The target is a thioredoxin from Actinomycetes, a member of a family of small proteins that reduce disulfide bonds through a pair of cysteines. The binding site lies beside these cysteines, on a surface formed mostly by loops.

The target sequence is: MPWIAVAGDADFAEVAERSRVPVLVDLGVTWCDPCRTVGPTLEQLATEHAGELKLVKVDVDTARRTAARFSVQSVPTLLVLAEGAVLARQSGAAPVACLRAWLDRALSGTGSESGAAQR

The starting design, a 73-residue helical minibinder, is: DDDDDDADAADAADDAALGGAYNLEAARKMSIRRLRRRIRRVRRMLRRLGGKSRFLRWFLRELRRIYRRKRAA

A model of the two together, with the target as the first chain:
């Protein structure tokens, strides 16, 4: 699936920050049941937006600089990035309907809905 | 005297509402009793992993720091 990738400290900038489309980032760990449960949900959401959104998965036990950079204090932590800027952040897993609404608000591109500013 | 089964089920429901078992901000809001149970649960997971998660080692240290502050208050 070309819209789903795994990244670490060495390639996160190329894979996620320099992406030509918005990126949903899943900062988690392999041993965490909520992280495993949310994974299929995020893959579903990315597939619904194929061509318009990329899903990037990051293991915070190995990608320590990336985890520190985003101040990860919970797993899973979800981000929406566009053009290197964080448009939205969600701590923890949530039902698919909640994550879909959250993602759709972030992708609408308005700062008033997500807190993100347009430049 | 490990009563984790019933406590784990109750904590799982709360975790779903609070963004998961591995959320430090949520831990700061826990009662001392609930935080002690969370520390035991995290210690069990770290033992299952052979001590090899740097995130979970850090998380456990932070939980213990919060616990000591609540106990001293």
């Amino acid at each position: 699936m070309p819209w789903i990738a795994v990244a670490g400290d060495a390639d996160f900038a190329e894979v996620a920050e320099r992406s030509r489309v918005p990126v949903l980032v899943d900062l988690g760990v392999t041993w965490c049941d909520p992280c495993r449960t949310v994974g299929p949900t995020l893959e579903q959401l990315a597939t619904e937006h194929a061509g318009e959104l990329k899903l990037v998965k990051v293991d915070v036990d190995t990608a320590r600089r990336t985890a520190a950079r985003f101040s990860v204090q919970s797993v899973p932590t979800l981000l929406v990035l566009a053009e290197g800027a964080v448009l939205a952040r969600q701590s923890g897993a949530a039902p698919v309907a909640c994550l879909r609404a959250w993602l759709d608000r972030a992708l609408s591109g308005t700062g008033s809905e997500s807190g993100a500013a347009q430049r | 005297d490990d009563d984790d089964d019933d406590a784990d089920a109750a904590d799982a429901a709360d975790d779903a509402a609070l963004g998961g078992a591995y959320n430090l901000e949520a831990a700061r809001k826990m009662s001392i009793r609930r935080l002690r149970r969370r520390i035991r649960r995290v210690r069990r997971m770290l033992r299952r992993l052979g001590g090899k998660s740097r995130f979970l080692r850090w998380f456990l240290r932070e939980l213990r720091r919060i616990y000591r502050r609540k106990r001293a208050a």

The effect of each mutation is inferred from modelled complexes, so structures and outcomes alike are computed rather than measured.

On the target, one loop presents W31 and C32, a second V60 and D61, a third the stretch from V72 to P76, and a fourth G92 and A93. Helical residues P34 and R64 and strand residue S91 complete the site. The binder meets this surface with the loop around its Y22, the start of helix 2, part of helix 3, and the loop and first turns of helix 4. Each step mutates the current lead, initially the starting design, and is compared with it. All mutations are in the binder.

The first step, Y22E, appears in the prediction to impair binding severely. In the lead, Y22 rests against the target's W31, C32 and V75, and its main chain hydrogen-bonds to that of V75. With glutamate there, the binder can no longer be placed reliably on the target. A short, charged side chain is probably a poor substitute for a ring on such a nonpolar patch. The starting design remains the lead.

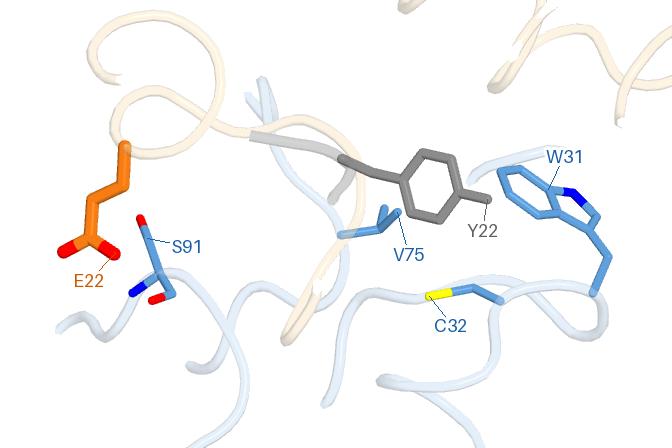
Y22E, laid onto the lead's pose near target W31, C32, V75 and S91, with the old side chain gray, the new one orange and target residues blue. Here and below, any dashes link polar atoms that lie close in one sampled model; the discussion ignores those that don't recur across predictions.

Under D6A/R54F/R69E, the predicted affinity hardly moves. Positions 6, in helix 1, and 69, in helix 4, make no lasting contact with the target before or after. R54, at the start of helix 4, lies against the target's R64, placing like charges close together. Phenylalanine removes that pairing while keeping the packing and the backbone hydrogen bond to target D61. The contacts do not explain why this brings no net gain, and the mutations are not kept.

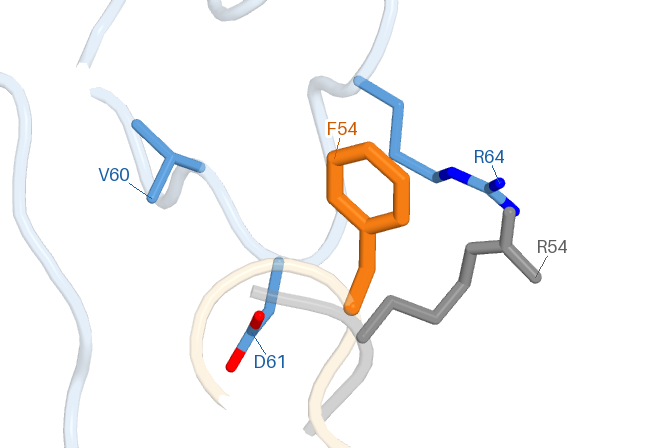
R54F, with target V60, D61 and R64.

Against the current lead, F55W is predicted to bind better. F55, in helix 4, sits among the target's W31, V60, V72, Q73, S74 and V75, with its backbone hydrogen-bonded to D61. Tryptophan keeps nearly all of this and exchanges the packing against V72 for a hydrogen bond to that residue's backbone. The indole offers both a broad nonpolar face and an NH donor, which plausibly suits a pocket edged by exposed main chain. F55W is carried forward.

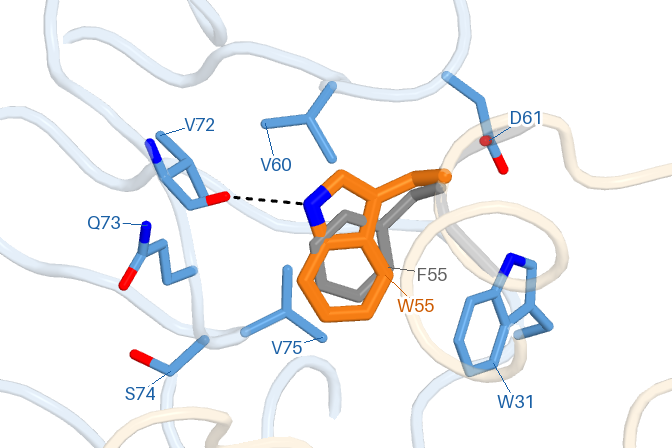
F55W, with target W31, V60, D61 and V72 to V75.

As for L49I, modelled binding is essentially unaffected. Position 49, in helix 3, leans on the target's W31 as either leucine or isoleucine. The two have the same size and similar hydrophobicity, and this contact seems tolerant of where the side chain branches. The lead keeps L49.

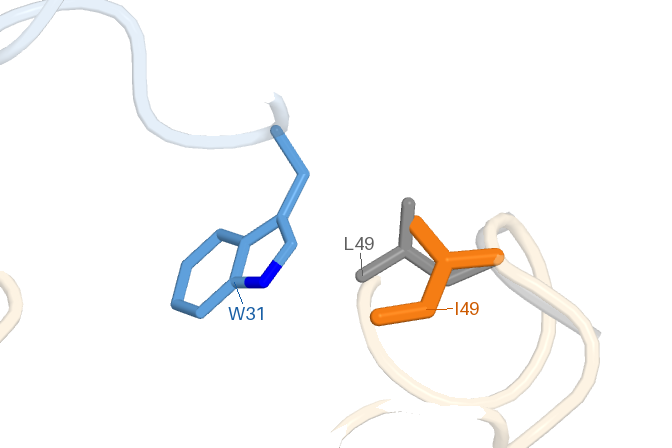
L49I, with target W31.

The computed outcome of G20E/Y22I/L24Q is strongly negative for binding. In the lead, loop residue G20 only grazes the target's P34, Y22 covers the patch at W31, C32 and V75, and L24 in helix 2 packs against Q73 and shares a backbone hydrogen bond with it. The variant has no dependable binding mode. Losing the ring at 22 is a reasonable suspect, but so are the loss of glycine's flexibility and the polar replacement at 24. None of the three is kept.

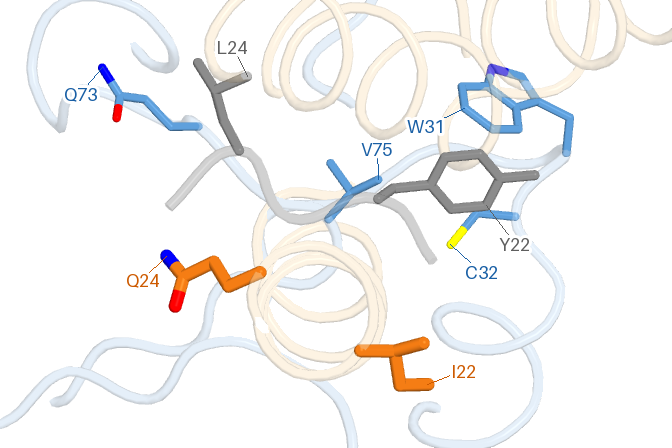
Y22I and L24Q, laid onto the lead's pose near target W31, C32, Q73 and V75.

Y22A appears to weaken predicted binding greatly. Alanine preserves the backbone hydrogen bond to the target's V75 but loses the packing against W31, C32 and V75. This separates the two roles of the residue: the main-chain bond is evidently not enough without the surface that the ring covers. Since alanine adds no charge, the result also suggests that charge was not the only problem with glutamate. Y22 stays.

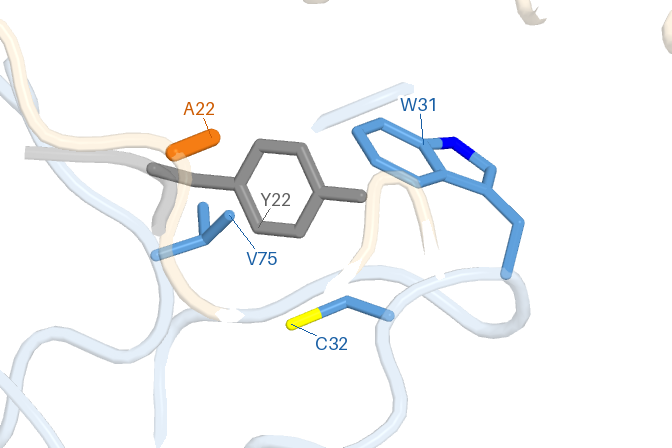
Y22A, with target W31, C32 and V75.

Under W55Q/W58L/F59S, the expected affinity falls sharply. The lead's W55 fills the pocket between the target's W31, V60 and the V72 to V75 loop, while W58 lies on Q73 and F59 just brushes it. With these aromatic side chains gone from helix 4, no convincing complex is found. Their combined bulk probably supports the interface and perhaps the binder's own fold, but their shares cannot be separated here. The lead is unchanged.

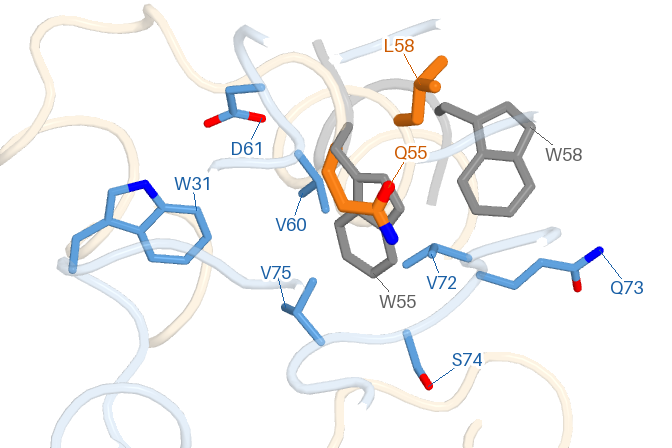
W55Q and W58L, with target W31, V60, D61 and V72 to V75.

Compared with the current lead, Y22I/L49W/L56M is predicted to bind far worse. All three original residues touch the target's W31, from the loop, helix 3 and helix 4 respectively, and the variant's position on the target is uncertain. Every replacement is hydrophobic, which suggests that shape matters around W31 as well as nonpolar character. Y22I has now appeared in two severe losses, though never alone. The set is discarded.

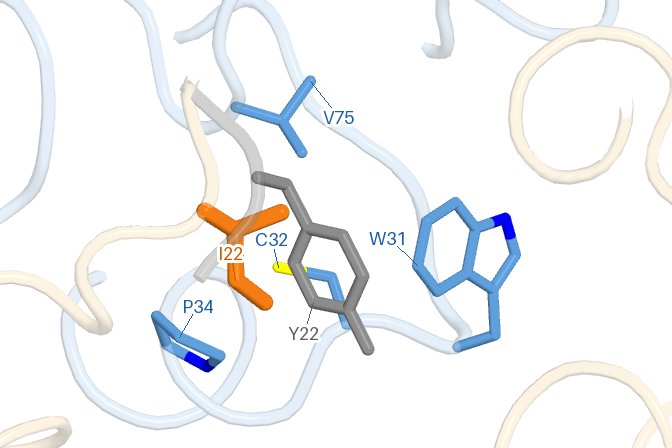
Y22I, with target W31, C32, P34 and V75.

With S53M, modelled binding suffers badly. S53, in the loop just before helix 4, hydrogen-bonds to the target's W31 and D61 and also packs against W31. Methionine keeps the packing but makes neither bond. The effect spreads: binder M45 loses contact with W31, and the backbone of binder R54 loses its bond to D61. The small hydroxyl side chain seems to hold this junction in register in a way that a long nonpolar one cannot. S53 is retained.

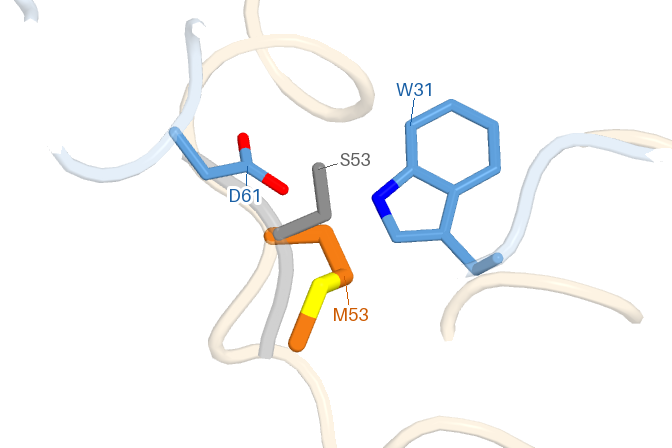
S53M, with target W31 and D61.

For W55L, the computed result is strongly unfavorable. The lead's tryptophan spans the target's W31, V60 and Q73 to V75 and bonds to the backbone of V72, whereas the leucine variant has no well-defined place on the target. The missing side-chain hydrogen bond is unlikely to be the whole reason, because phenylalanine also lacks it and still docks. The pocket more probably needs a large, flat ring. W55 stays.

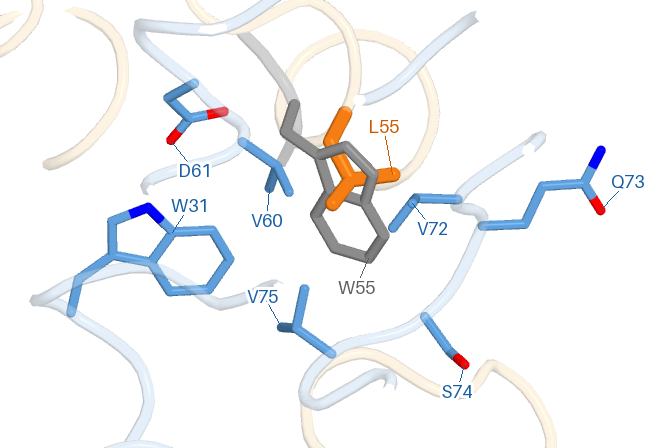
W55L, with target W31, V60, D61 and V72 to V75.

A21P appears to improve binding in the prediction. Alanine at this loop position has no consistent contact with the target, whereas proline settles against the target's P34. Its ring adds a small nonpolar contact, and its restricted backbone may also steady the loop that presents binder Y22. A21P joins F55W in the current lead.

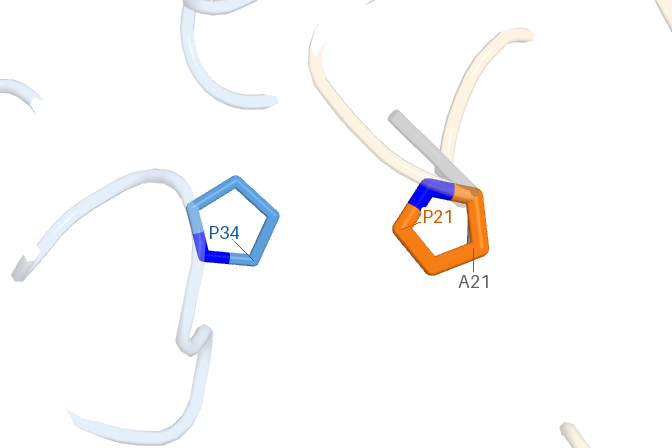
A21P, with target P34.

Under R54F alone, the predicted affinity stays about level. As before, phenylalanine keeps the backbone bond to the target's D61 and the packing on R64 while removing the neighboring like charge. Any repulsion between the arginines therefore seems to cost little, perhaps because water screens it. The lead keeps R54 at this step.

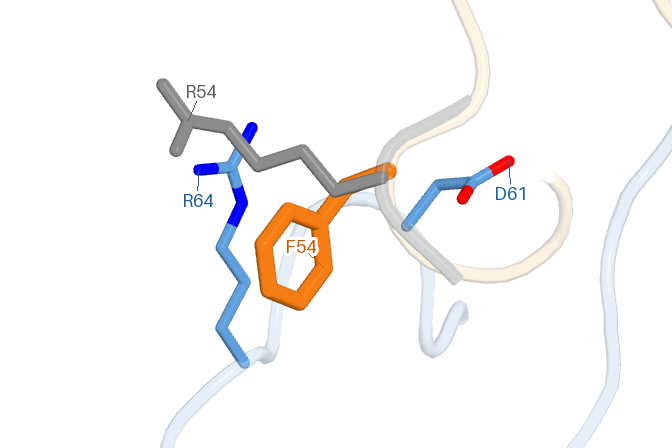
R54F, with target D61 and R64.

Relative to the current lead, G19Y is expected to bind worse. Loop residue G19 forms a main-chain hydrogen bond with the target's A93. Tyrosine loses this bond and gains only glancing contact with S91 and G92. Glycine, having no side chain, probably allows a close approach or a backbone conformation that the bulky residue cannot match. G19 is retained.

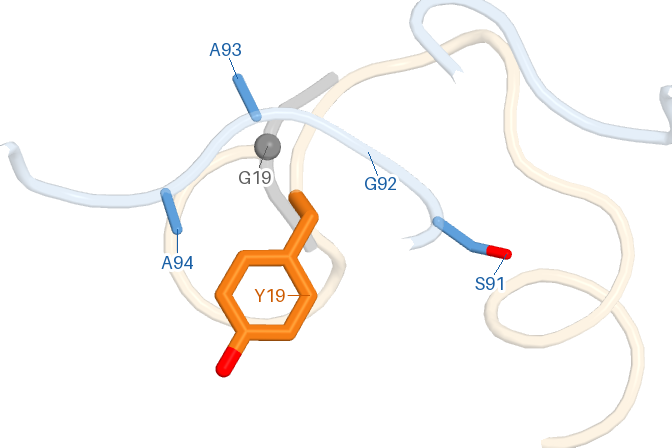
G19Y, with target S91, G92, A93 and A94.

In the case of L56V, modelled binding suffers heavily. Position 56, in helix 4, still touches the target's W31, but binder residues S53 and W55 no longer pack against it. Valine is shorter than leucine and branches next to the backbone, so it may change how this end of the helix sits on the indole. A conservative mutation can thus keep its own contact while disturbing those of its neighbors. L56 stays.

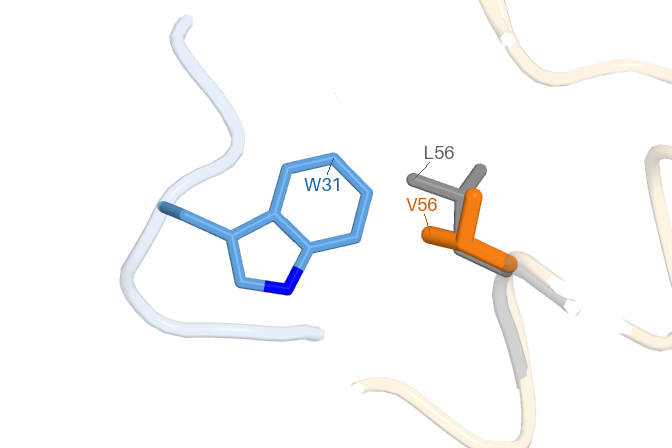
L56V, with target W31.

Computed against the current lead, Y22R is strongly negative for binding. The tyrosine's contacts with the target's W31, C32 and V75 give way to a complex with no reliable arrangement. Arginine is large and has a flat end group, but it is flexible and charged. Together with glutamate and alanine, it suggests that this patch needs the broad, uncharged surface of a ring. The lead keeps Y22.

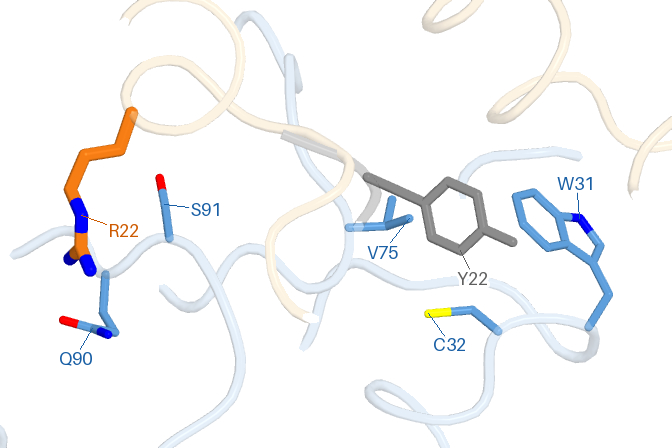
Y22R, laid onto the lead's pose near target W31, C32, V75, Q90 and S91.

L56M appears to impair predicted binding, though less than L56V. Methionine still lies against the target's W31, but binder M45, in helix 3, loses its contact with that ring. Since both a shorter and a longer, more flexible side chain displace neighbors, leucine's particular shape probably organizes the cluster around W31. The mutation is not kept.

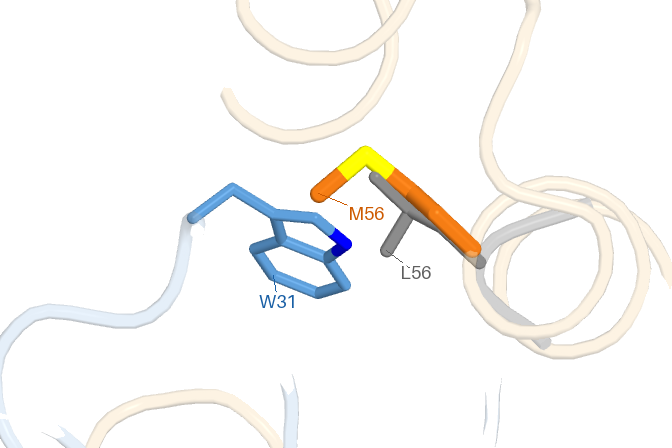
L56M, with target W31.

Under D5P/D8L/R54F, the predicted affinity moves upward. Positions 5 and 8, in helix 1, have no persistent target contact in either form. F54 again keeps the backbone bond to the target's D61 and the packing on R64, without the like charge. R54F alone made no clear difference on this same lead, so the gain seems to require one or both helix 1 mutations, possibly in concert with it. They remove negative charge and may alter the binder's own structure, but the contacts do not explain the result. All three are carried forward.

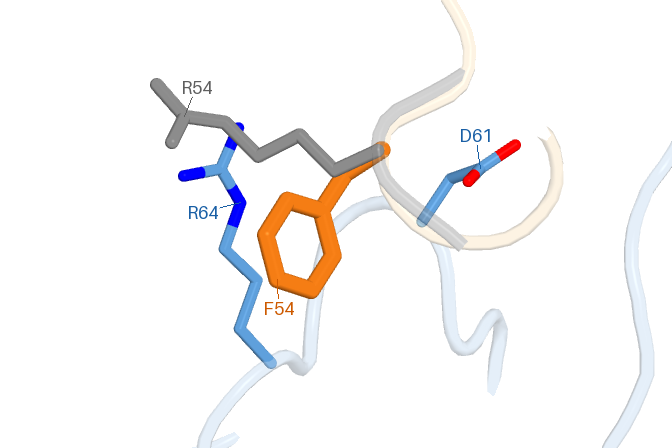
R54F, with target D61 and R64.

The best design overall thus carries D5P/D8L/A21P/R54F/F55W. It is predicted to bind far better than the starting design, and its interface is modelled with confidence.

Its sequence is: DDDDPDALAADAADDAALGGPYNLEAARKMSIRRLRRRIRRVRRMLRRLGGKSFWLRWFLRELRRIYRRKRAA

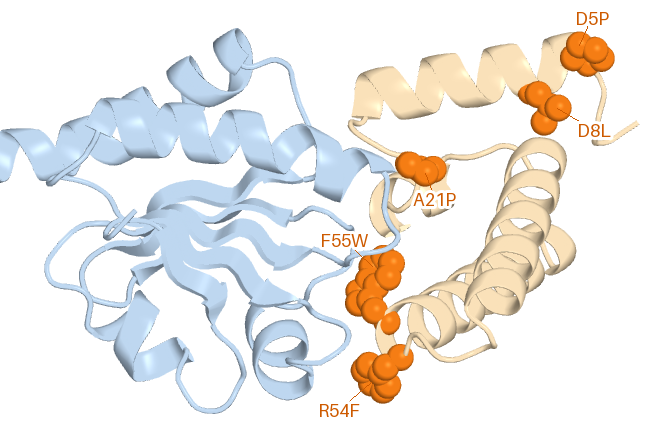
The final complex, with the target pale blue, the binder pale orange and side chains that differ from the start as orange spheres.

On this target, the predictions favor a binder that surrounds W31 and lies closely along the V72 to V75 loop. Two aromatic residues of the binder carry the interface: tyrosine at 22, over the target's W31, C32 and V75, and a large ring at 55, preferably tryptophan, which can also hydrogen-bond to the backbone of V72. Binder position 53 favors serine, bonding to the target's W31 and D61, and position 56 favors leucine. In the binder's loop, glycine at 19 preserves the main-chain bond to target A93, and proline at 21 adds contact with target P34. Binder L24 and W58 against Q73, N23 against S74 and M45 against W31 complete the interface, although none was tested alone.

The predictions allow leucine or isoleucine at binder position 49, and arginine or phenylalanine at 54. They disfavor charged or small side chains at 22, an aliphatic replacement such as leucine at 55, long or bulky residues at 19 and 53, and even the modest changes of valine or methionine at 56.